# Interface mutations in an antibody Fv directed at cHLP-A

The target was a fetuin-A-type cystatin domain of the antihemorrhagic factor cHLP-A from *Gloydius brevicauda*.

Target sequence: QLGPNMDCNTKGTKDWADIGVRYINEHKLDGYKNALNIIKIFRLLPSDGRSVIVHFKLNLLETKCHVLDPTPVENCAVRQQHNHAVEMDCNVRIIHDIATFEDEVFVKCK

Starting Fv: VH: EVQLVQSGAEVKKPGASVKVSCKASGYTLSFYAYHWVRQAPGQGLEWIGGIRSLFGTKIYRRKFQGRVTMTADTSTSTVYMELSSLRSEDTAVYYCARQEKPSFAYWGQGTLVTVSS VL: DVQVTQSPSSLSASVGDRVTITCRSSQSLLSRNGKYLLSWYLHKPGKAPQLLIYEAKKRASGVPDRFSGSGSGTDFTLTISSLQPEDFATYYCMQFYGPEKTFGQGTKVEIK

Predicted complex (target, then binder):
């Protein structure tokens, strides 16, 4: 199900992406935190008026901070392997309940 | 280990305003919703409103709409509640709470606001 | 508006007693993901409220096994299986389904 595309560079789009990035890092059991690099696709999906549903793709860069490091990911340096950043792509869907402030996050990364 | 530390007790006259602060530990103020709950003497708990600084969203109980303003300062990890046009019935202990799941898992220590002439 | 009503408003009990407090909402508290958005809190004078039960049935971290929550739809129950000296307090249910959160009026549990 497709909604209209939004500009991937807006402040609002970054706020949604930050929810996704936080979820990804909090649900990693080992390894390094991933920082937001690029928001590739952003769509608002039809919903029931109580929820806001968004779908987007993220390109993420692996950082030098381990997932157990309390340092916020925005303060973590990008990790290099063979003079290249280590990238990861993730599809994210967020269902935000307007009444409860709750987000339900679904993530699939390659 | 989430800690919420509130500002100290206040004494105000009717018609004045009060601004209570709630400092949250940690770096993720914007992702969580924060709520204000009060208890007047001899009364039960009363929800006032909530704020989530991510997206700048706020919901106030209708009873307080027009008299309450909630704000957040992410640089100091502090949320604020300002209540204006104070009346004697606004005398209460005011609590901040951080939402975890749809529930209030973490609470500040409370701030007594006394409104007297 | 979603309203919740607690009963009883107060009760007297002895250490070791089983205590049951009920909470009824004006409408179903079932969320789209199958959870009932009802929580229970303990409150003592001079202290902040403490979360006991969330999503109607789940015990919060650090809450003793003697506290349990049950119910569905509009009818919910907090049970304390064997009352301890530290459990004399006022208990509140709260609905989180509507945009305006509402507490029940409270149940004061007093020593007999």
């Amino acid at each position: 199900q497709l909604g209209p595309n939004m500009d991937c560079n807006t402040k609002g789009t970054k706020d949604w992406a930050d929810i996704g990035v936080r979820y990804i890092n909090e649900h990693k059991l080992d390894g390094y935190k991933n920082a937001l690099n690029i928001i590739k696709i952003f769509r608002l999906l039809p919903s029931d008026g109580r929820s806001v549903i968004v779908h987007f793709k993220l390109n993420l860069l692996e950082t030098k901070c381990h997932v157990l490091d309390p340092t916020p990911v925005e303060n973590c340096a990008v990790r290099q392997q063979h003079n290249h950043a280590v990238e990861m792509d993730c599809n994210v869907r967020i269902i935000h309940d307007i009444a409860t402030f709750e987000d339900e996050v679904f993530v699939k990364c390659k | 280990e989430v800690q919420l530390v509130q500002s100290g007790a206040e004494v105000k006259k009717p018609g004045a305003s009060v601004k209570v602060s709630c400092k949250a530990s940690g770096y993720t103020l914007s992702f969580y919703a924060y709520h204000w709950v009060r208890q007047a003497p001899g009364q039960g708990l009363e929800w006032i409103g909530g704020i989530r600084s991510l997206f700048g969203t706020k919901i106030y109980r209708r009873k307080f709409q027009g008299r309450v303003t909630m704000t957040a300062d992410t640089s100091t990890s502090t949320v604020y509640m300002e209540l204006s046009s104070l009346r004697s019935e606004d005398t209460a202990v005011y609590y901040c709470a951080r939402q975890e799941k749809p529930s209030f898992a973490y609470w500040g220590q409370g701030t007594l606001v006394t409104v007297s002439s | 508006d979603v309203q919740v009503t607690q009963s009883p408003s107060s009760l007297s009990a002895s250490v070791g007693d089983r205590v049951t407090i009920t909470c009824r909402s004006s409408q179903s508290l079932l969320s789209r993901n199958g959870k009932y958005l009802l929580s229970w809190y303990l409150h003592k004078p001079g202290k902040a409220p403490q979360l006991l039960i969330y999503e109607a049935k789940k015990r919060a971290s650090g809450v003793p096994d003697r506290f349990s929550g049950s119910g569905s739809g509009t009818d919910f129950t907090l049970t304390i299986s064997s009352l301890q000296p530290e459990d004399f307090a006022t208990y509140y249910c709260m609905q989180f389904y509507g945009p305006e959160k509402t507490f029940g009026q409270g149940t004061k549990v007093e020593i007999k």

Numbering is sequential along each chain. Antibody residues carry the prefix VH or VL, and all others belong to the target. The structures and binding effects described here were computed, and would need confirming by experiment.

The site combined a helix, bearing Asp15, Trp16, Asp18, Ile19 and Arg22, with two strands and their connecting loop, from Ile95 to Glu104. VH Phe31, VH Tyr32, VH Leu54 and VH Phe55 lay against the helix, while VH Ala33, VH His35, VH Arg52 and VH Ile59 surrounded Phe101. VL reached Arg50, Ile95, Ala99, Thr100 and Glu104. Each mutant was made from, and compared with, the best design so far, termed the incumbent.

## VH Thr28Trp and VH His35Val

The mutant combining VH Thr28Trp with VH His35Val was predicted to bind far worse. VH Thr28 had only grazed Arg22, whereas VH His35 had rested against Phe101. The mutant could not be placed reliably on the target, leaving open whether the added bulk or the missing histidine was responsible.

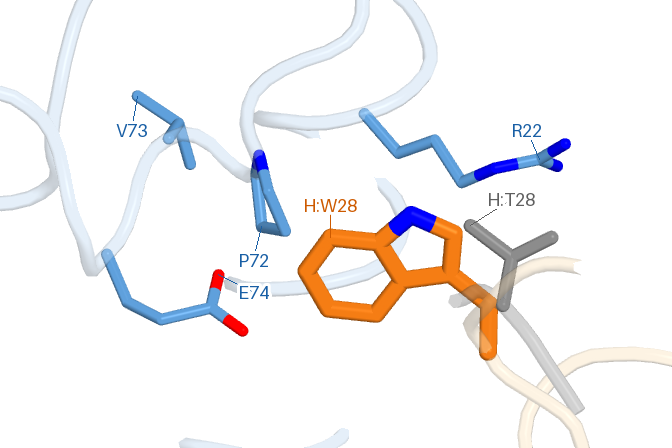
VH Thr28Trp near Arg22, Pro72, Val73 and Glu74, with the old side chain in gray, the new in orange and target residues in blue. These views use one predicted model apiece and draw its polar contacts as dashes; the text follows the consensus of the predictions, so the two can differ.

## VH Arg52Val

On its own, VH Arg52Val was predicted to diminish binding greatly. This CDR-H2 arginine had formed a salt bridge with Asp103 and hydrogen bonds to His96 and the Phe101 backbone. Valine preserved only the packing against Phe101, suggesting that the position needed long, polar reach as well as nonpolar contact.

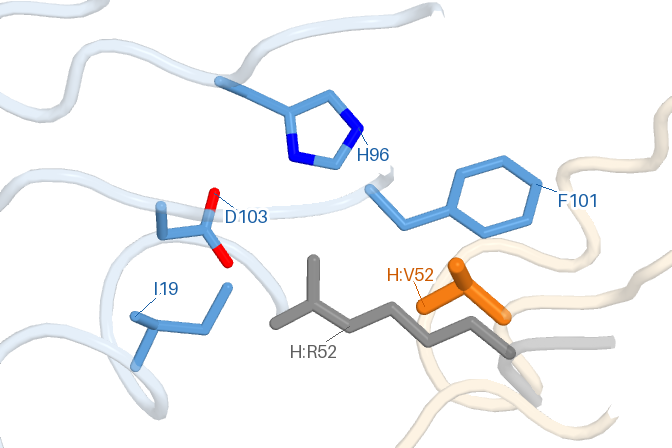
VH Arg52Val with Ile19, His96, Phe101 and Asp103.

## VL Lys57Ser

VL Lys57Ser left predicted binding essentially unchanged and was not kept. Neither side chain at this CDR-L2 position made a stable target contact, so removing the charge probably mattered little.

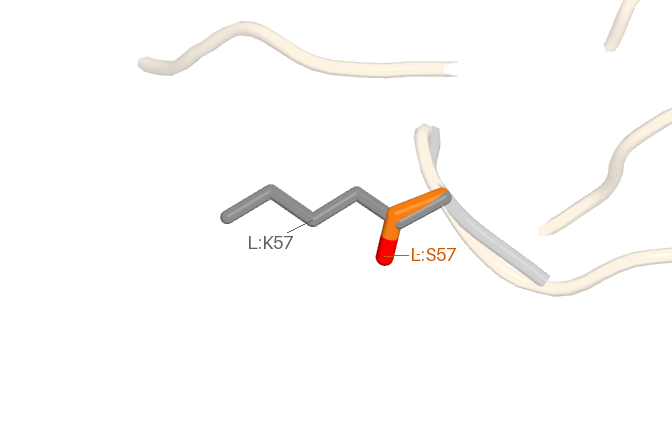
VL Lys57Ser, with no target residue near enough to draw.

## VH Tyr32Phe and VH Pro102Ala

With VH Tyr32Phe and VH Pro102Ala, the Fv was predicted to bind about as well as the incumbent, which stayed. Removing the tyrosine hydroxyl cost the hydrogen bond to Arg22, and the ring now scarcely reached that residue. In CDR-H3, alanine supplied the backbone NH that proline lacks, and a backbone hydrogen bond to Glu102 appeared. These changes may have offset each other, or both may have been minor.

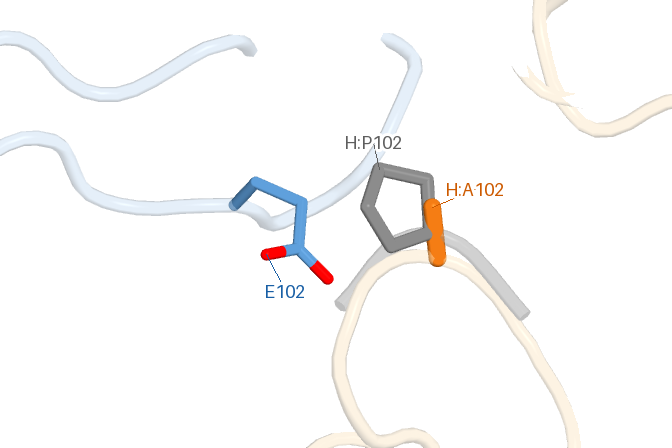
VH Pro102Ala beside Glu102 of the target.

## VH Arg52Ile and VL Gly98Trp

Pairing VH Arg52Ile with VL Gly98Trp was predicted to diminish binding severely. No dependable model of the complex emerged. VL Gly98 had merely brushed Ala99, and isoleucine, like valine, could not replace the polar bonds of VH Arg52, making the arginine's loss the likelier cause.

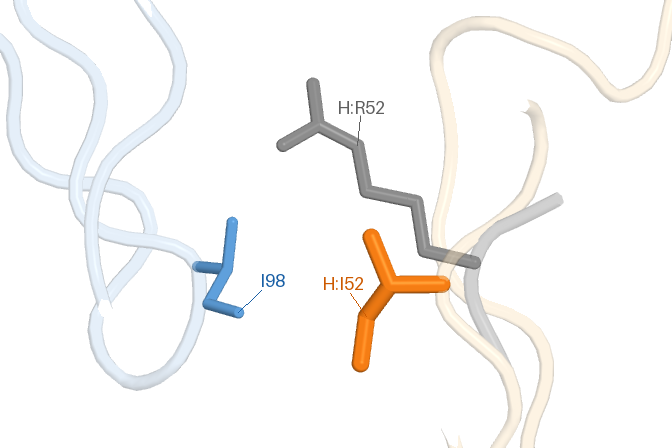
VH Arg52Ile near Ile98, with the old binder superimposed on the new pose.

## VH Thr57Tyr and VL Gly98Trp

VH Thr57Tyr with VL Gly98Trp made little difference to predicted binding, and neither was retained. Where threonine had hardly reached Phe101, tyrosine lay against His96, Ile98 and Phe101, without evident benefit. The tryptophan stayed marginal to Ala99, and its tolerance here further implicated VH Arg52Ile in the preceding result.

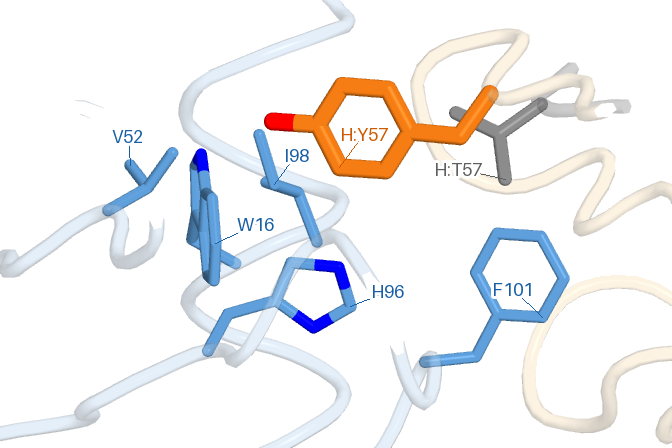
VH Thr57Tyr among Trp16, Val52, His96, Ile98 and Phe101.

## VH His35Val and VL Arg32Tyr

Far worse binding was predicted for VH His35Val together with VL Arg32Tyr. The tyrosine kept the arginine's contact with Ile95 but exchanged its Glu104 salt bridge for a hydrogen bond. Valine lost the histidine's contact with Phe101, and VH Arg52 also stopped packing there. Both mutants containing VH His35Val had fared badly, pointing to disruption around Phe101, although neither isolated it.

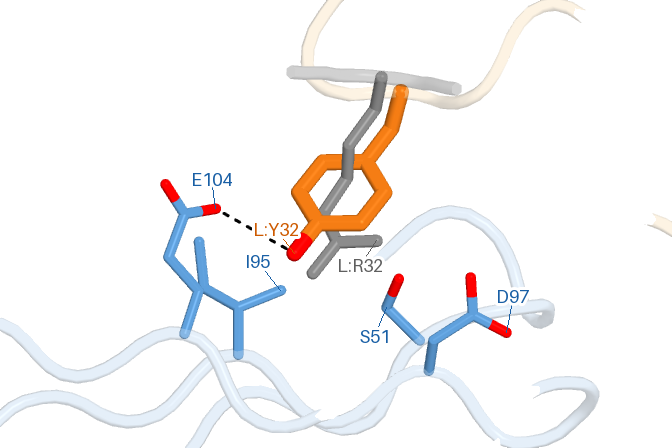
VL Arg32Tyr with Ser51, Ile95, Asp97 and Glu104.

## VH Tyr32Ser and VH Arg52Thr

The mutant carrying VH Tyr32Ser and VH Arg52Thr was predicted to bind worse. Serine gave up the contacts with Arg22, and threonine touched Phe101 without reproducing the arginine's polar bonds. New hydrogen bonds, from the VH Ser30 backbone to Arg22 and from VL Asn33 to Glu104, may explain why the penalty was milder than for VH Arg52Val.

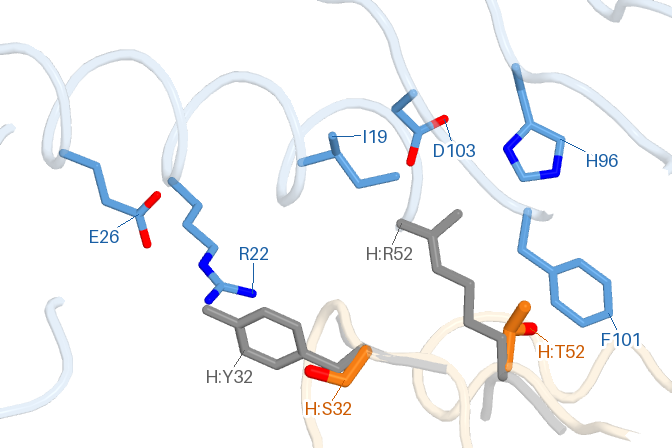
VH Arg52Thr and VH Tyr32Ser with Ile19, Arg22, Glu26, His96, Phe101 and Asp103.

## VH Gln99Glu and VH Pro102Ala

Predicted binding held steady with VH Gln99Glu and VH Pro102Ala, so the incumbent remained. Glutamate lost the glutamine's hydrogen bonds to Glu102 and the Thr100 backbone, and set a negative charge beside Glu102. The alanine's backbone bond to Glu102 recurred and perhaps compensated for this apparently unfavorable exchange.

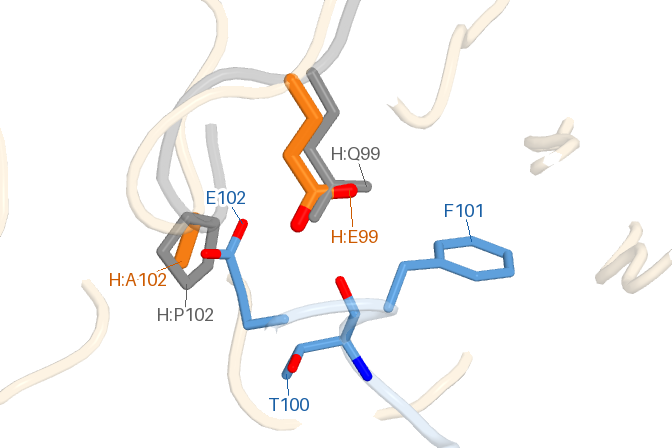
VH Gln99Glu and VH Pro102Ala beside Thr100, Phe101 and Glu102.

## VH Phe55Leu and VH Pro102Ala

VH Phe55Leu plus VH Pro102Ala was predicted to bind much like the incumbent and was set aside. The smaller leucine kept contact with Trp16 and Ile19 but not Asp15. Alanine again bonded to Glu102 through its backbone, while VH Tyr32 disengaged from Arg22. An aromatic ring thus seemed dispensable at VH position 55.

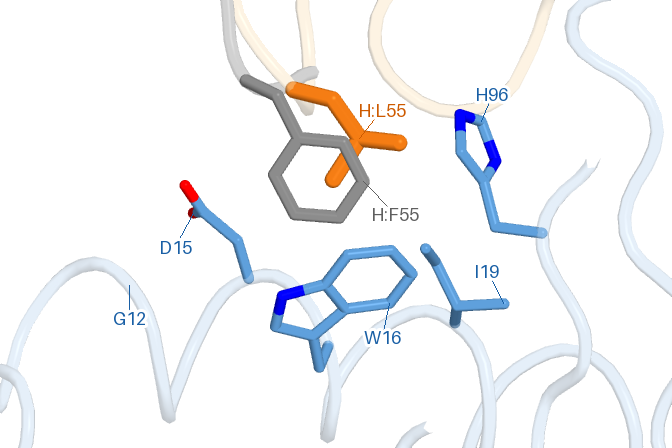
VH Phe55Leu with Gly12, Asp15, Trp16, Ile19 and His96.

## VH Pro102Lys

VH Pro102Lys was predicted to diminish binding sharply. The local contacts did not explain this: lysine kept the packing against Glu102, added a backbone hydrogen bond to it and reached Thr100. Elsewhere, however, VH Tyr32 lost Arg22 and VH Phe31 lost Asp18, while CDR-H2 gained contacts. The long side chain may have shifted the Fv on the helix, though losing the VH Tyr32 contacts had been tolerated before.

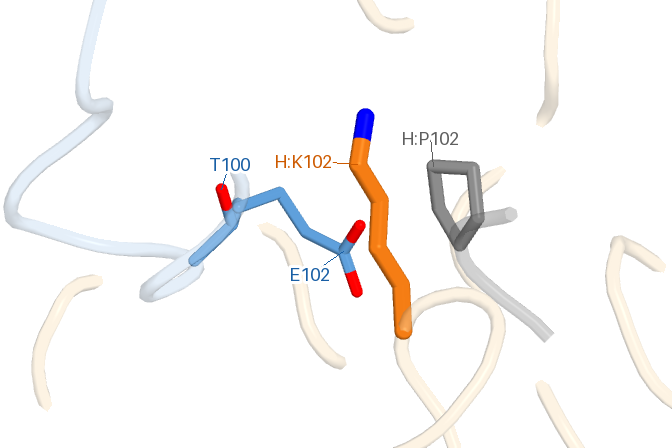
VH Pro102Lys beside Thr100 and Glu102.

## VL Arg32Asn and VL Gly98Trp

No appreciable change in binding was predicted for VL Arg32Asn with VL Gly98Trp, and the pair was dropped. Asparagine surrendered the Ile95 contact and the Glu104 salt bridge, only skimming Ser51, while tryptophan found no lasting partner. That salt bridge therefore appeared expendable, strengthening the case against VH His35Val in its pairing with VL Arg32Tyr.

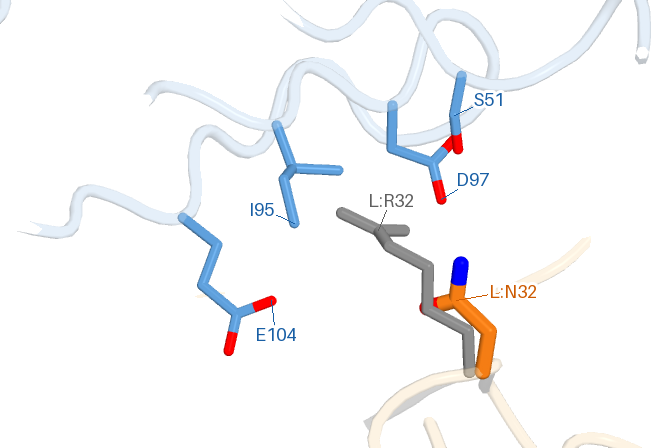
VL Arg32Asn with Ser51, Ile95, Asp97 and Glu104.

## VH Ser30Arg

VH Ser30Arg was predicted to boost binding, and this mutant became the incumbent. Serine at this CDR-H1 position had made no stable contact. Arginine formed salt bridges with Asp15 and Asp18 and lay against the latter. Its length and charge apparently suited these acids, which sit about a turn apart on the helix.

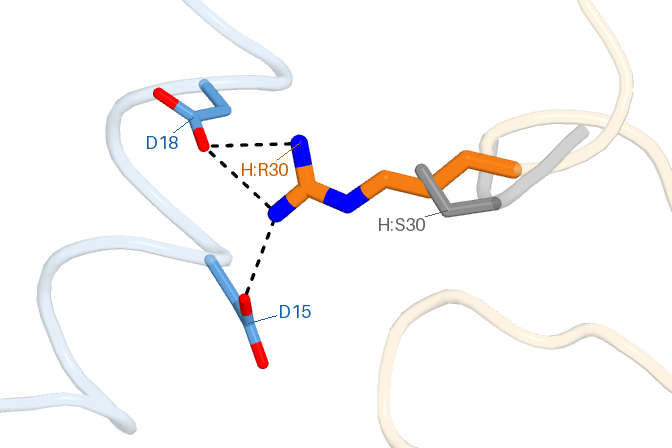
VH Ser30Arg beside Asp15 and Asp18.

## VH Phe55Leu and VH Lys101Asn

Adding VH Phe55Leu and VH Lys101Asn gave a mutant predicted to bind slightly better, and both were carried forward. Leucine retained the contacts with Asp15, Trp16 and Ile19, reached His96 and made a backbone hydrogen bond to Asp15. Asparagine, like the lysine before it, only grazed Glu102, and VH Phe31 lost Ile19. The contacts hinted at a contribution from leucine, but the two mutations were not separated.

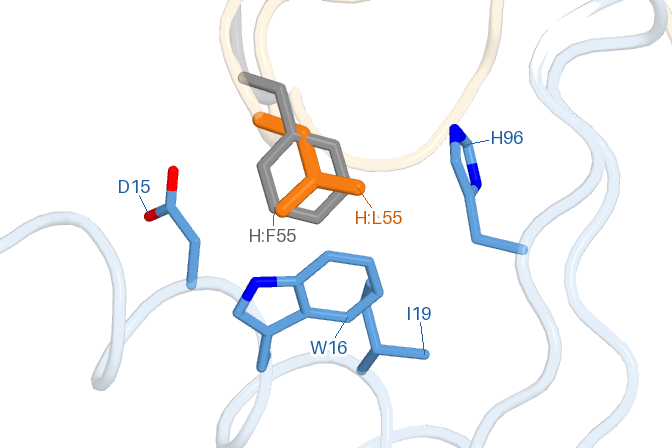
VH Phe55Leu with Asp15, Trp16, Ile19 and His96.

## VH Lys58Ile

The VH Lys58Ile mutant was predicted to bind about equally well and was not adopted. Both side chains lay at the very edge of contact with Phe101, so the more hydrophobic residue presumably had little target surface to bury.

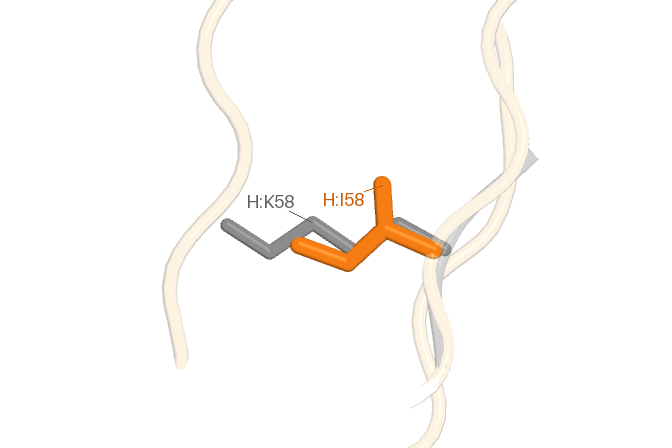
VH Lys58Ile, with no target residue within drawing distance.

## VH Arg30Lys and VL Tyr97Gly

Together, VH Arg30Lys and VL Tyr97Gly were predicted to diminish binding, and the incumbent stood. Lysine preserved the salt bridges to Asp15 and Asp18, whereas glycine in CDR-L3 lost the tyrosine's packing and backbone hydrogen bond with Arg50. That loss was the more plausible cause, although VH Leu55 also lost its Asp15 hydrogen bond and Ile19 contact, and a cost from lysine could not be excluded.

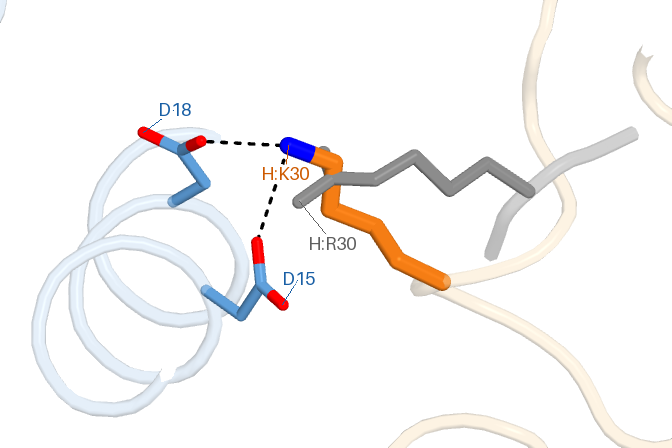
VH Arg30Lys beside Asp15 and Asp18.

## VH Phe31Tyr

VH Phe31Tyr was predicted to leave binding much the same and was not taken forward. The ring still rested on Asp18 and Arg22, and the tyrosine added a hydrogen bond to Glu74. Such a bond may do little more than replace those both partners make with water.

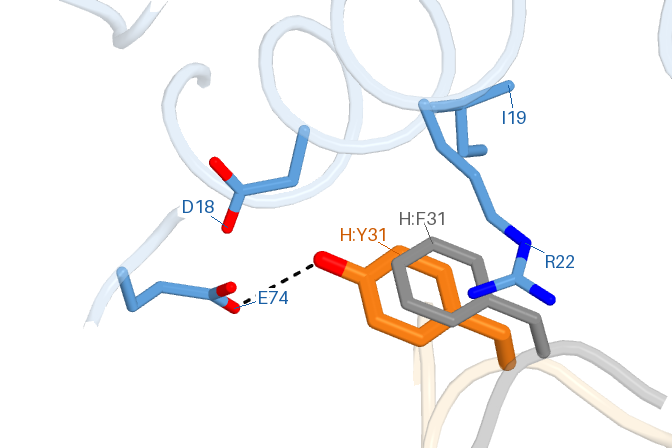
VH Phe31Tyr with Asp18, Ile19, Arg22 and Glu74.

## VH Leu54Ile and VH Pro102Ala

A slight boost in binding was predicted for VH Leu54Ile with VH Pro102Ala, and this mutant replaced the incumbent. Isoleucine kept the contacts with Asp15 and Ile19, alanine traded packing against Glu102 for a backbone hydrogen bond, and VH Phe31 regained Ile19. Earlier pairs containing VH Pro102Ala had been neutral, so the gain could have reflected isoleucine's shape, the combination or the altered background.

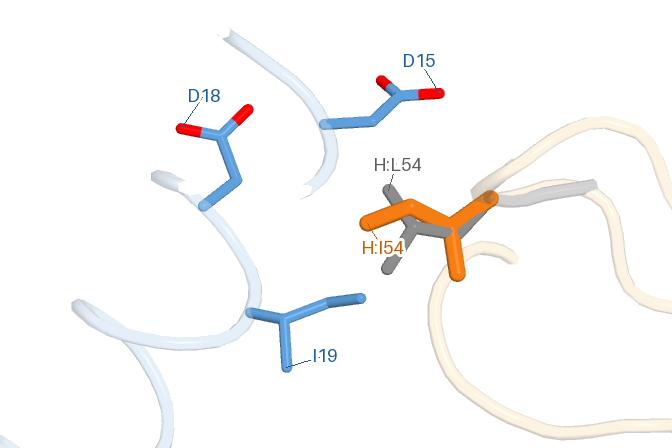
VH Leu54Ile with Asp15, Asp18 and Ile19.

## The final design and the preferences of the site

This last mutant was the best overall. It carried VH Ser30Arg, VH Leu54Ile, VH Phe55Leu, VH Lys101Asn and VH Pro102Ala, had a confidently modelled interface, and was predicted to bind far better than the starting Fv.

Final Fv: VH: EVQLVQSGAEVKKPGASVKVSCKASGYTLRFYAYHWVRQAPGQGLEWIGGIRSILGTKIYRRKFQGRVTMTADTSTSTVYMELSSLRSEDTAVYYCARQENASFAYWGQGTLVTVSS VL: DVQVTQSPSSLSASVGDRVTITCRSSQSLLSRNGKYLLSWYLHKPGKAPQLLIYEAKKRASGVPDRFSGSGSGTDFTLTISSLQPEDFATYYCMQFYGPEKTFGQGTKVEIK

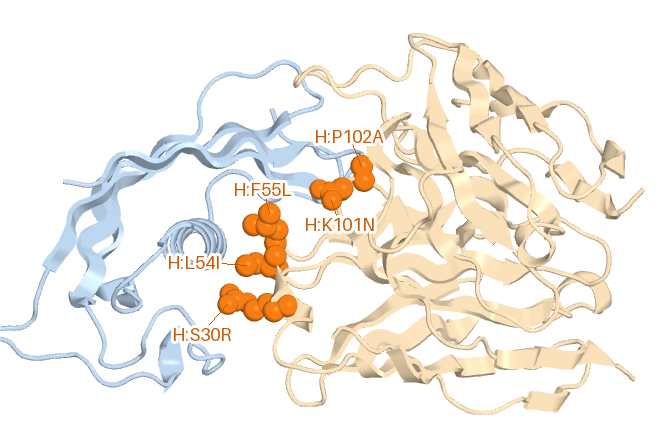
The final complex, with the target in pale blue, the Fv in pale orange and side chains that differ from the start as orange spheres.

The predictions favored a binder that enclosed Phe101 and met the target's aspartates with long, positive side chains. Arginine was preferred at VH position 52, reaching Asp103 and the Phe101 backbone, with VH His35 probably needed alongside it. Arginine at VH position 30, facing Asp15 and Asp18, gave the only gain traceable to a single mutation. The rest of the helix suited hydrophobic side chains at VH positions 54 and 55 and accepted phenylalanine or tyrosine at VH position 31. VH position 102 accommodated compact residues, proline or alanine, and VL Tyr97 appeared worth keeping against Arg50.

The predictions argued against short, branched residues at VH position 52 and lysine at VH position 102, and less directly against valine at VH position 35 and glycine at VL position 97. Extra peripheral contacts did not reliably help, so the favored approach was to preserve the surroundings of Phe101 while complementing the acidic face of the helix.